# Tuning a minibinder against a universal stress protein

The target was a universal stress protein family member from Actinomycetes, possibly a single domain of it.

Target sequence: MTILVAHSTTPESAAALEAAYREAERRPGEPIVVFLLDGDAPDVSEAAARGLSVTIERPKEFEKDPVGGVVDAATALDASVLVIGIKHRTATGKLLFGSSAQRILLDATCPVLAVKVAQG

Starting 89-residue minibinder: NLENLSEEEIKEIVKEIIEEGKEIAKEIKEEDPEELKKRKRKYFLILIVQKFKEYFGADEVMVFPKNFKIEASIPKEFLEELKEFAKEL

Structure prediction before any mutation:
Amino acid sequence: MTILVAHSTTPESAAALEAAYREAERRPGEPIVVFLLDGDAPDVSEAAARGLSVTIERPKEFEKDPVGGVVDAATALDASVLVIGIKHRTATGKLLFGSSAQRILLDATCPVLAVKVAQG
Amino acid sequence: NLENLSEEEIKEIVKEIIEEGKEIAKEIKEEDPEELKKRKRKYFLILIVQKFKEYFGADEVMVFPKNFKIEASIPKEFLEELKEFAKEL
């Protein structure tokens, strides 16, 4: 089984990656796959120091819906958990998350670990 | 601070979440009745995840979409009341 991370270039995605490392430490033998929703791959060099297996998954060439892509990847990988970052929306109270996180929670069938940026 | 919430404050927060859930449910557009019910429950789940951080400081929330289940470090009776409301959607 696989720990899947939906990654973008946001602070909450960094928190999601750290949470995925902690999940992998609790689940020996489960590799991490980091699926890039946008932008460049994150620095995953810490994973090796922690004894963790990480693979970067890029969207297929000409993919127009990376969020649908990560949900499909969760099914194809038989993901034990899909880890996502969520942003706090205080200004309106009506906006719950970014559109990617909302779509993942609506469409995913595997467990989803939703992670917010630690306050600091 | 969240750790200092009284029983009365927790009850008011639950009431606010339920009322907001009712308003969100009214805005969902879906023609298929079974899909409508499923979307109402999923949007309420999303609202709960947002509110857990706002009121209880939960940094991580585990969501099980198939069973509309949530695991987080929050008062158990709070979760049960929200779960019972979600069954009525």

The site combined a target strand, V112 to V115, with hydrophobic side chains including I86, F97, L105 and L106, and charged ones at R22, E23 and K116. All structures and outcomes here were computed, and none was tested experimentally.

Each mutant was compared with the template, the best design so far. The first template was the starting binder, which could not be placed reliably on the target.

## 1. D59E, P65Y, K66R

Binder loop residue D59 and strand residues P65 and K66 had no assignable contacts. Taken together, these mutations were predicted to loosen binding. The mutant also lacked a reliable pose, leaving no structural explanation.

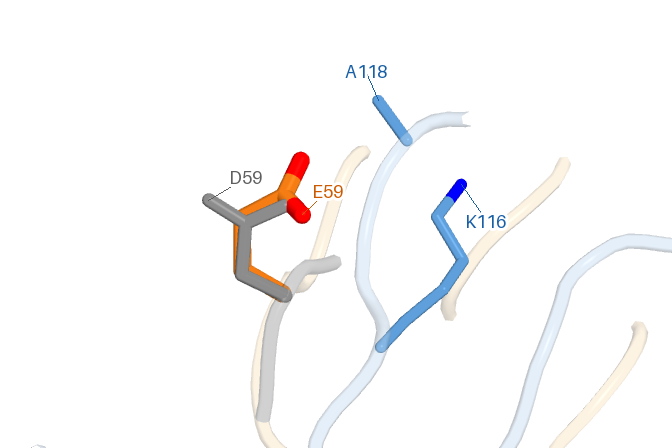
D59E near target K116 and A118, with the old side chain gray, the new one orange and target residues blue. Dashes in these pictures mark polar contacts in a single prediction; only those that persist from model to model count as bonds in the text.

## 2. V49K

V49, in the binder's second helix, had no defined partner. Once it became lysine, the modelled interaction weakened. Placement remained too uncertain to say why.

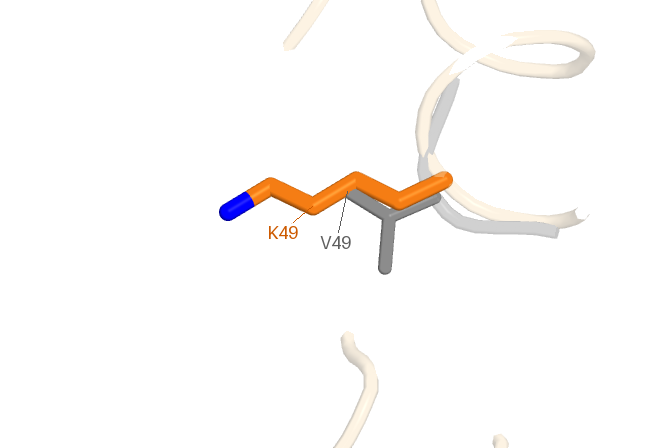
V49K, with the old binder laid onto the new pose and no target residue close enough to draw.

## 3. K53L

K53, a turn further along, likewise had no assignable contacts. Predicted engagement improved with leucine, and this mutant became the template. The binder now had a defined pose, with L53 against target I86, L95 and K116 and its backbone hydrogen-bonded to K116. Leucine probably suited this largely nonpolar patch better than a charged side chain.

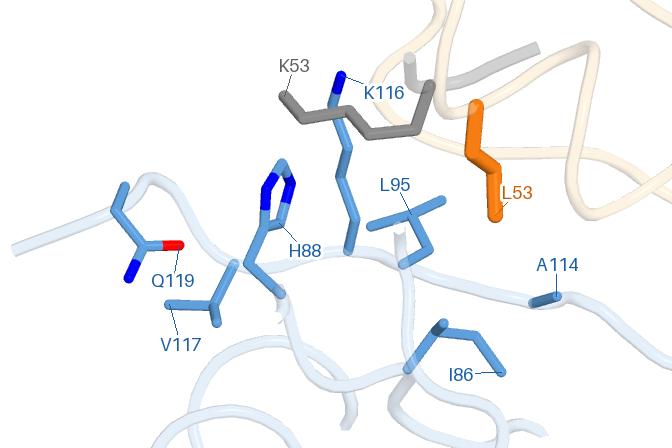
K53L among target I86, H88, L95, A114 and K116.

## 4. E54I

Binder helix residue E54 lay against target K94 and L95, hydrogen-bonding to the L95 backbone. The isoleucine mutant roughly matched the template in the predictions and was not kept. I54 still touched L95, but the hydrogen bond went, as did binder L53's contact with L95.

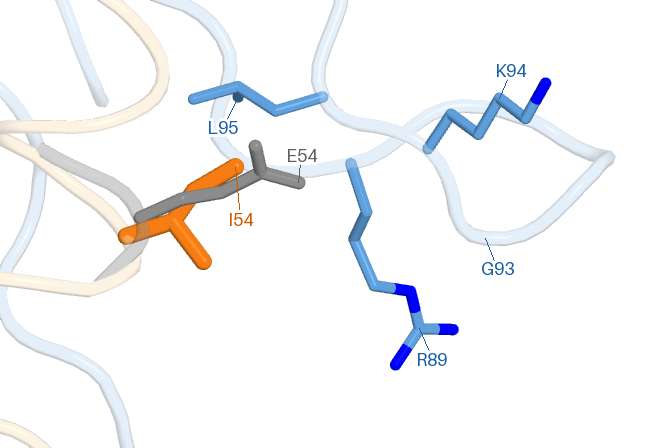
E54I beside target R89, G93, K94 and L95.

## 5. E54R

Arginine reversed the charge of the same glutamate beside target K94 and L95. The computed consequence was essentially unchanged binding, so E54 stayed. R54 only grazed target T90 and A91, and binder L53 again lost target L95. With such different side chains tolerated, position 54 apparently contributed little.

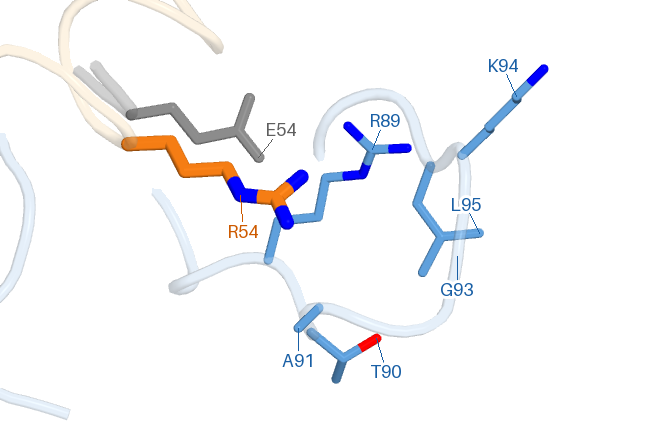
E54R near target T90, A91, K94 and L95.

## 6. M62Y

M62, on the binder strand, rested on target V81 and L113. Tyrosine was predicted to leave binding about the same and was not adopted. It kept L113 and hydrogen-bonded to target E23, but binder E54 and A58 lost hydrogen bonds and L53 left target L95. Gains and losses may have cancelled.

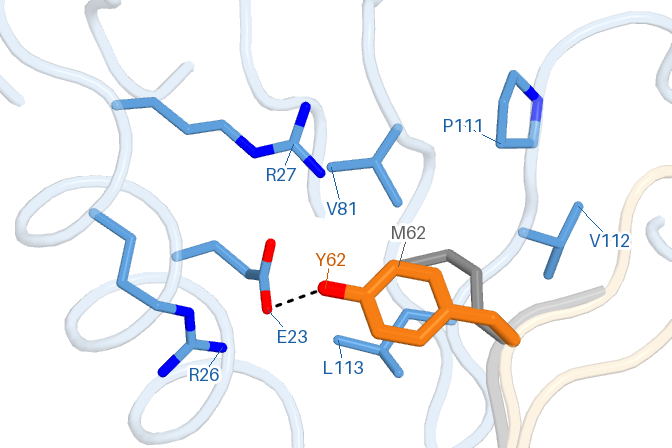
M62Y among target E23, V81, P111 and L113.

## 7. V49K, A58W, K66L

Binder V49 touched target F97, the backbone of loop residue A58 hydrogen-bonded to target K116, and K66 brushed target T109. This mutant was expected to bind less tightly than the template. It had no dependable pose. Lysine beside F97 was a plausible liability, consistent with mutant 2, but the three effects could not be separated.

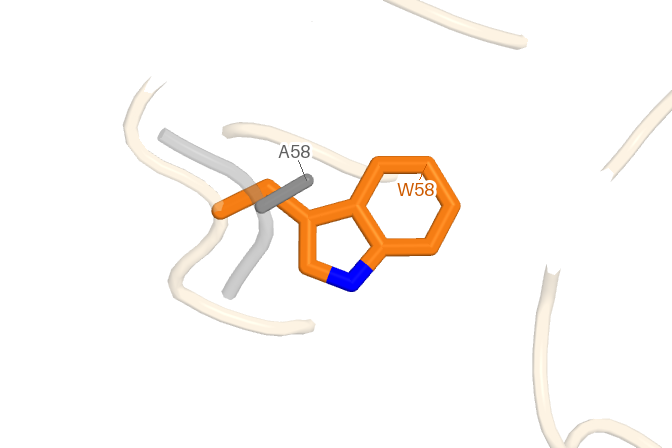
A58W, with no target residue near enough to show.

## 8. V63A

Binder strand residue V63 paired its backbone with target V112 and leaned on L105 and V112. Once it was trimmed to alanine, the modelled interaction strengthened greatly, giving a new template.

A63 kept only the backbone hydrogen bond. Binder I46 gained target Q102 and binder P65 gained V112, while L53 and E54 let go of target L95. The smaller side chain probably let the strand and helix settle better, a benefit outweighing the lost packing.

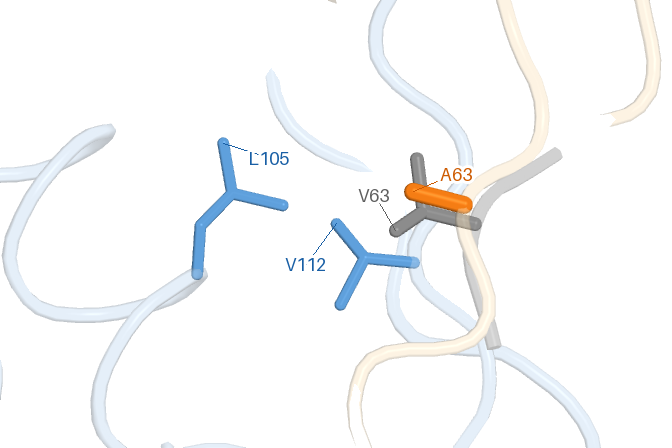
V63A facing target L105 and V112.

## 9. L47R, L53I, F64L

Binder helix residue L47 grazed target L95, L53 sat against target I86 and K116, and strand residue F64 covered target P111. Predicted engagement fell sharply with these mutations. The pose became unreliable, so the contacts could not single out the new charge, the β-branching or the lost ring.

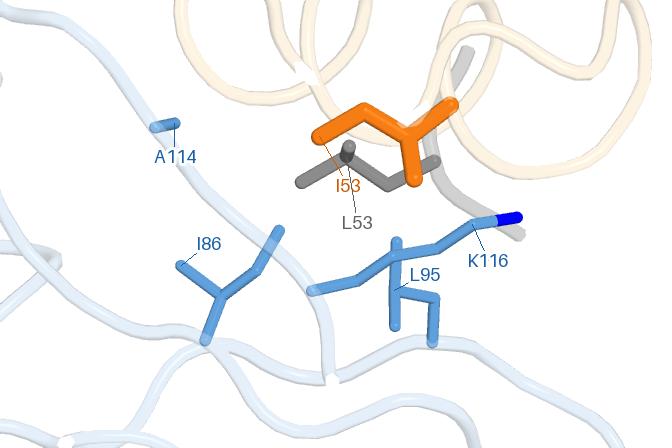
L53I near target I86, L95, A114 and K116.

## 10. E20D, E60D, A63V

E20, in the binder's first helix, skimmed target G93. Strand residue E60 formed a salt bridge with target R22 and lay across L113 and V115, while A63 paired with target V112. In the predictions, the mutant fell far short of the template.

D20 had no persistent contact. D60 kept its packing but lost the salt bridge, presumably for lack of reach. V63 touched target L105 again, and binder P65 lost V112. Both strand mutations could have contributed.

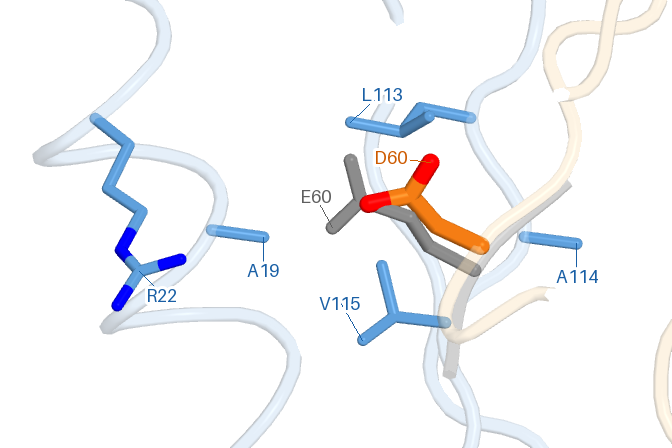
E60D beside target A19, R22, L113 and V115.

## 11. E20Q, D59T, A63V

Binder E20 lightly touched target G93, while D59 and A63 paired their backbones with target K116 and V112, respectively. The computed result was weaker binding. Q20 found no stable partner, T59 kept its pairing and added target A118, and binder E60 lost target L113. V63 again met target L105, making the restored valine a reasonable suspect.

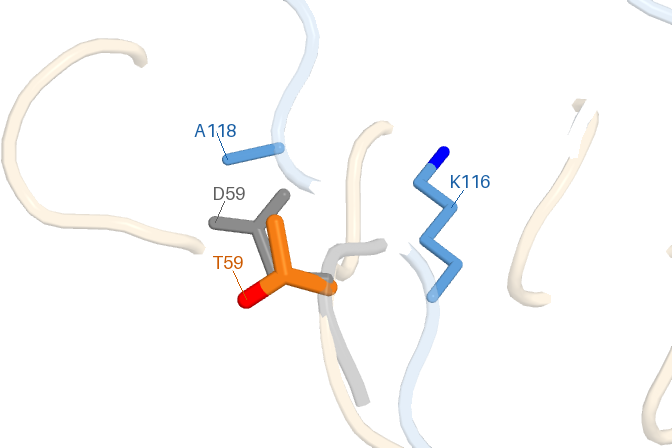
D59T beside target K116 and A118.

## 12. L2E, Q50K, A63V

Binder L2, near the N-terminus, had no lasting contact. Helix residue Q50 hydrogen-bonded to the target K94 backbone and touched L95 and L96, and A63 paired with target V112. The combination was predicted to weaken binding greatly.

E2 remained unengaged, and K50 lay against target L95 and F97 without the hydrogen bond. V63 returned to target L105, and the surrounding contact shifts of mutant 8 were reversed, suggesting that valine had restored the earlier seating.

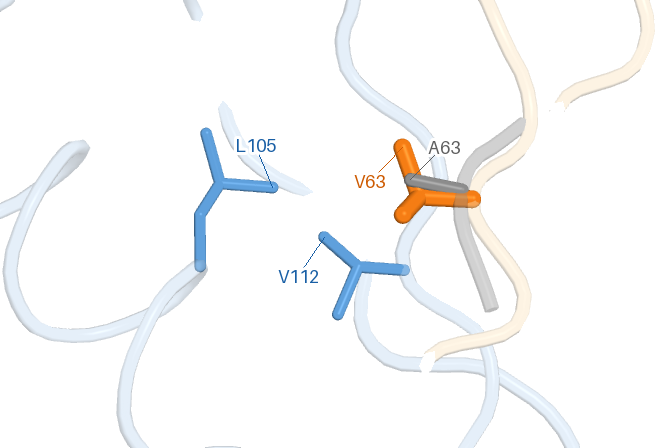
A63V facing target L105 and V112.

## 13. A58V, F64R, P65S

Binder A58 grazed target K116, while F64 and P65 rested on target P111 and V112, respectively. Taken together, the mutations were predicted to tighten binding, and all three entered the template.

R64 contacted target C110 and P111 and hydrogen-bonded to the T109 backbone, and binder M62 gained P111, although I46 lost target Q102. V58 and S65 made only glancing contacts. Arginine's aliphatic stem and polar tip may have suited this target loop, or removing proline may have relaxed the strand; neither was tested alone.

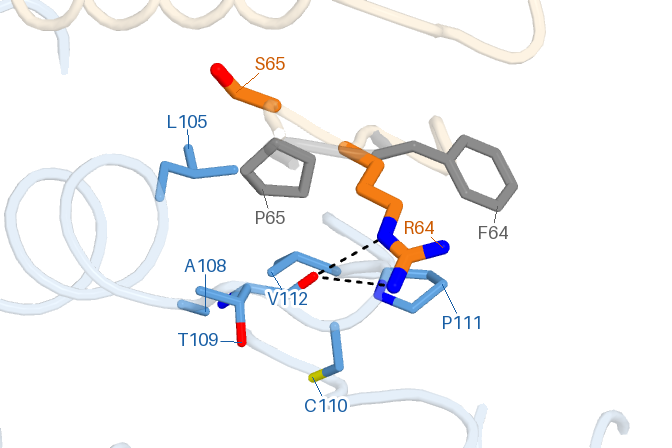
F64R and P65S along target A108, T109, C110, P111 and V112.

## 14. K51M

K51, in the binder's second helix, made no persistent target contact. Once it became methionine, the modelled interaction was severely undermined. M51 made none either, so the contacts did not explain the loss.

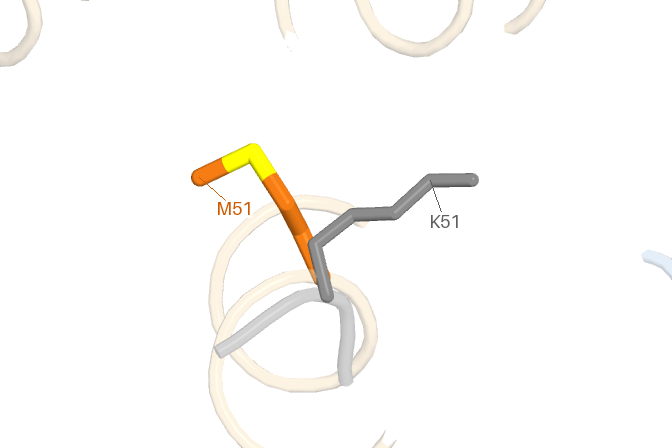
K51M, with no target residue within drawing distance.

## 15. A63M

Binder A63 held target V112 through its backbone alone. Predicted engagement dropped steeply with methionine. M63 kept that bond and reached target L105, but binder R64 lost its hydrogen bond to target T109. As with valine, extra bulk here seemed to disturb the neighbouring strand contacts.

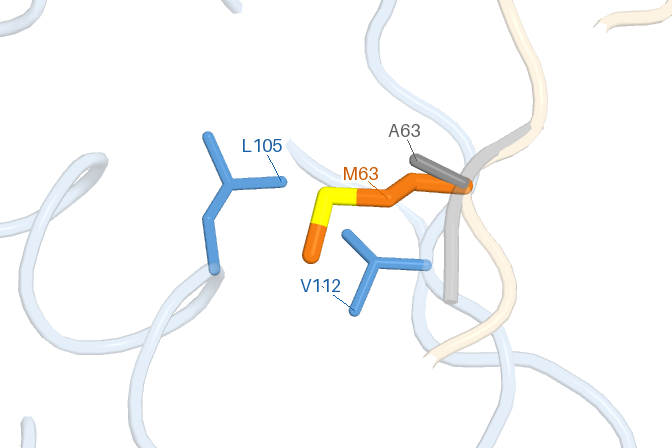
A63M facing target L105 and V112.

## 16. L53F, D59G, V61M

Binder L53 nestled against target I86, A114 and K116. D59 paired with target K116 and touched A118, and strand residue V61 paired with target A114. The mutant's predicted binding was far below the template's.

Both pairings survived, but F53 lost the backbone hydrogen bond from position 53 to K116, and G59 lost A118. Binder I46, V49 and Q50 all left target F97, with I46 and V49 finding other partners. The larger ring may have displaced the helix, though its effect was not isolated.

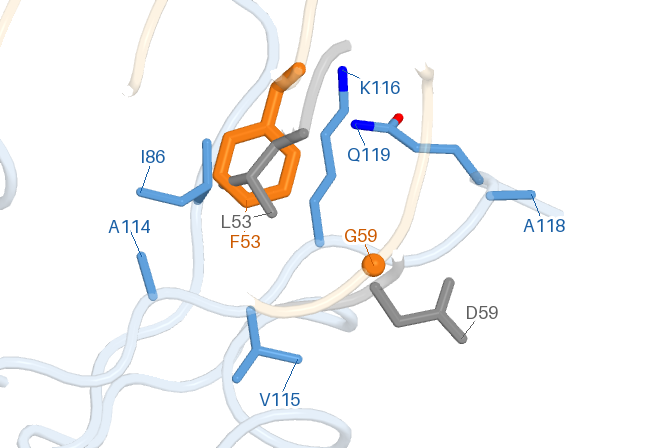
L53F and D59G near target I86, A114, K116 and A118.

## What the predictions favored

The best design was mutant 13, carrying K53L, A58V, V63A, F64R and P65S. It had a confidently modelled interface and was predicted to bind far better than the start.

Final sequence: NLENLSEEEIKEIVKEIIEEGKEIAKEIKEEDPEELKKRKRKYFLILIVQKFLEYFGVDEVMARSKNFKIEASIPKEFLEELKEFAKEL

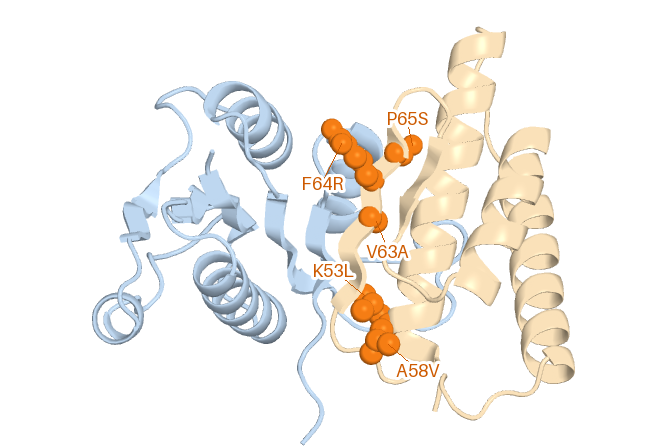
The final complex, with the target pale blue, the binder pale orange and side chains differing from the start as orange spheres.

The predictions favored a binder that paired with the target strand, using the backbones of positions 59, 61 and 63 to hold target K116, A114 and V112. Alongside it, a helix laid K42, Y43, I46, V49 and Q50 over the target's hydrophobic L96, F97, L105 and L106.

The clearest preferences were leucine at binder position 53, against target I86, and a small residue, alanine, at 63. Less directly supported were glutamate at 60, reaching target R22, and arginine at 64, reaching the target T109 backbone. Position 54 tolerated varied chemistry, and 62 accepted methionine or tyrosine.

The predictions argued against bulk at binder position 63, lysine at 49 or 53, and methionine in place of K51. Overall, they seemed to reward a well-seated strand and helix more than added side-chain contact.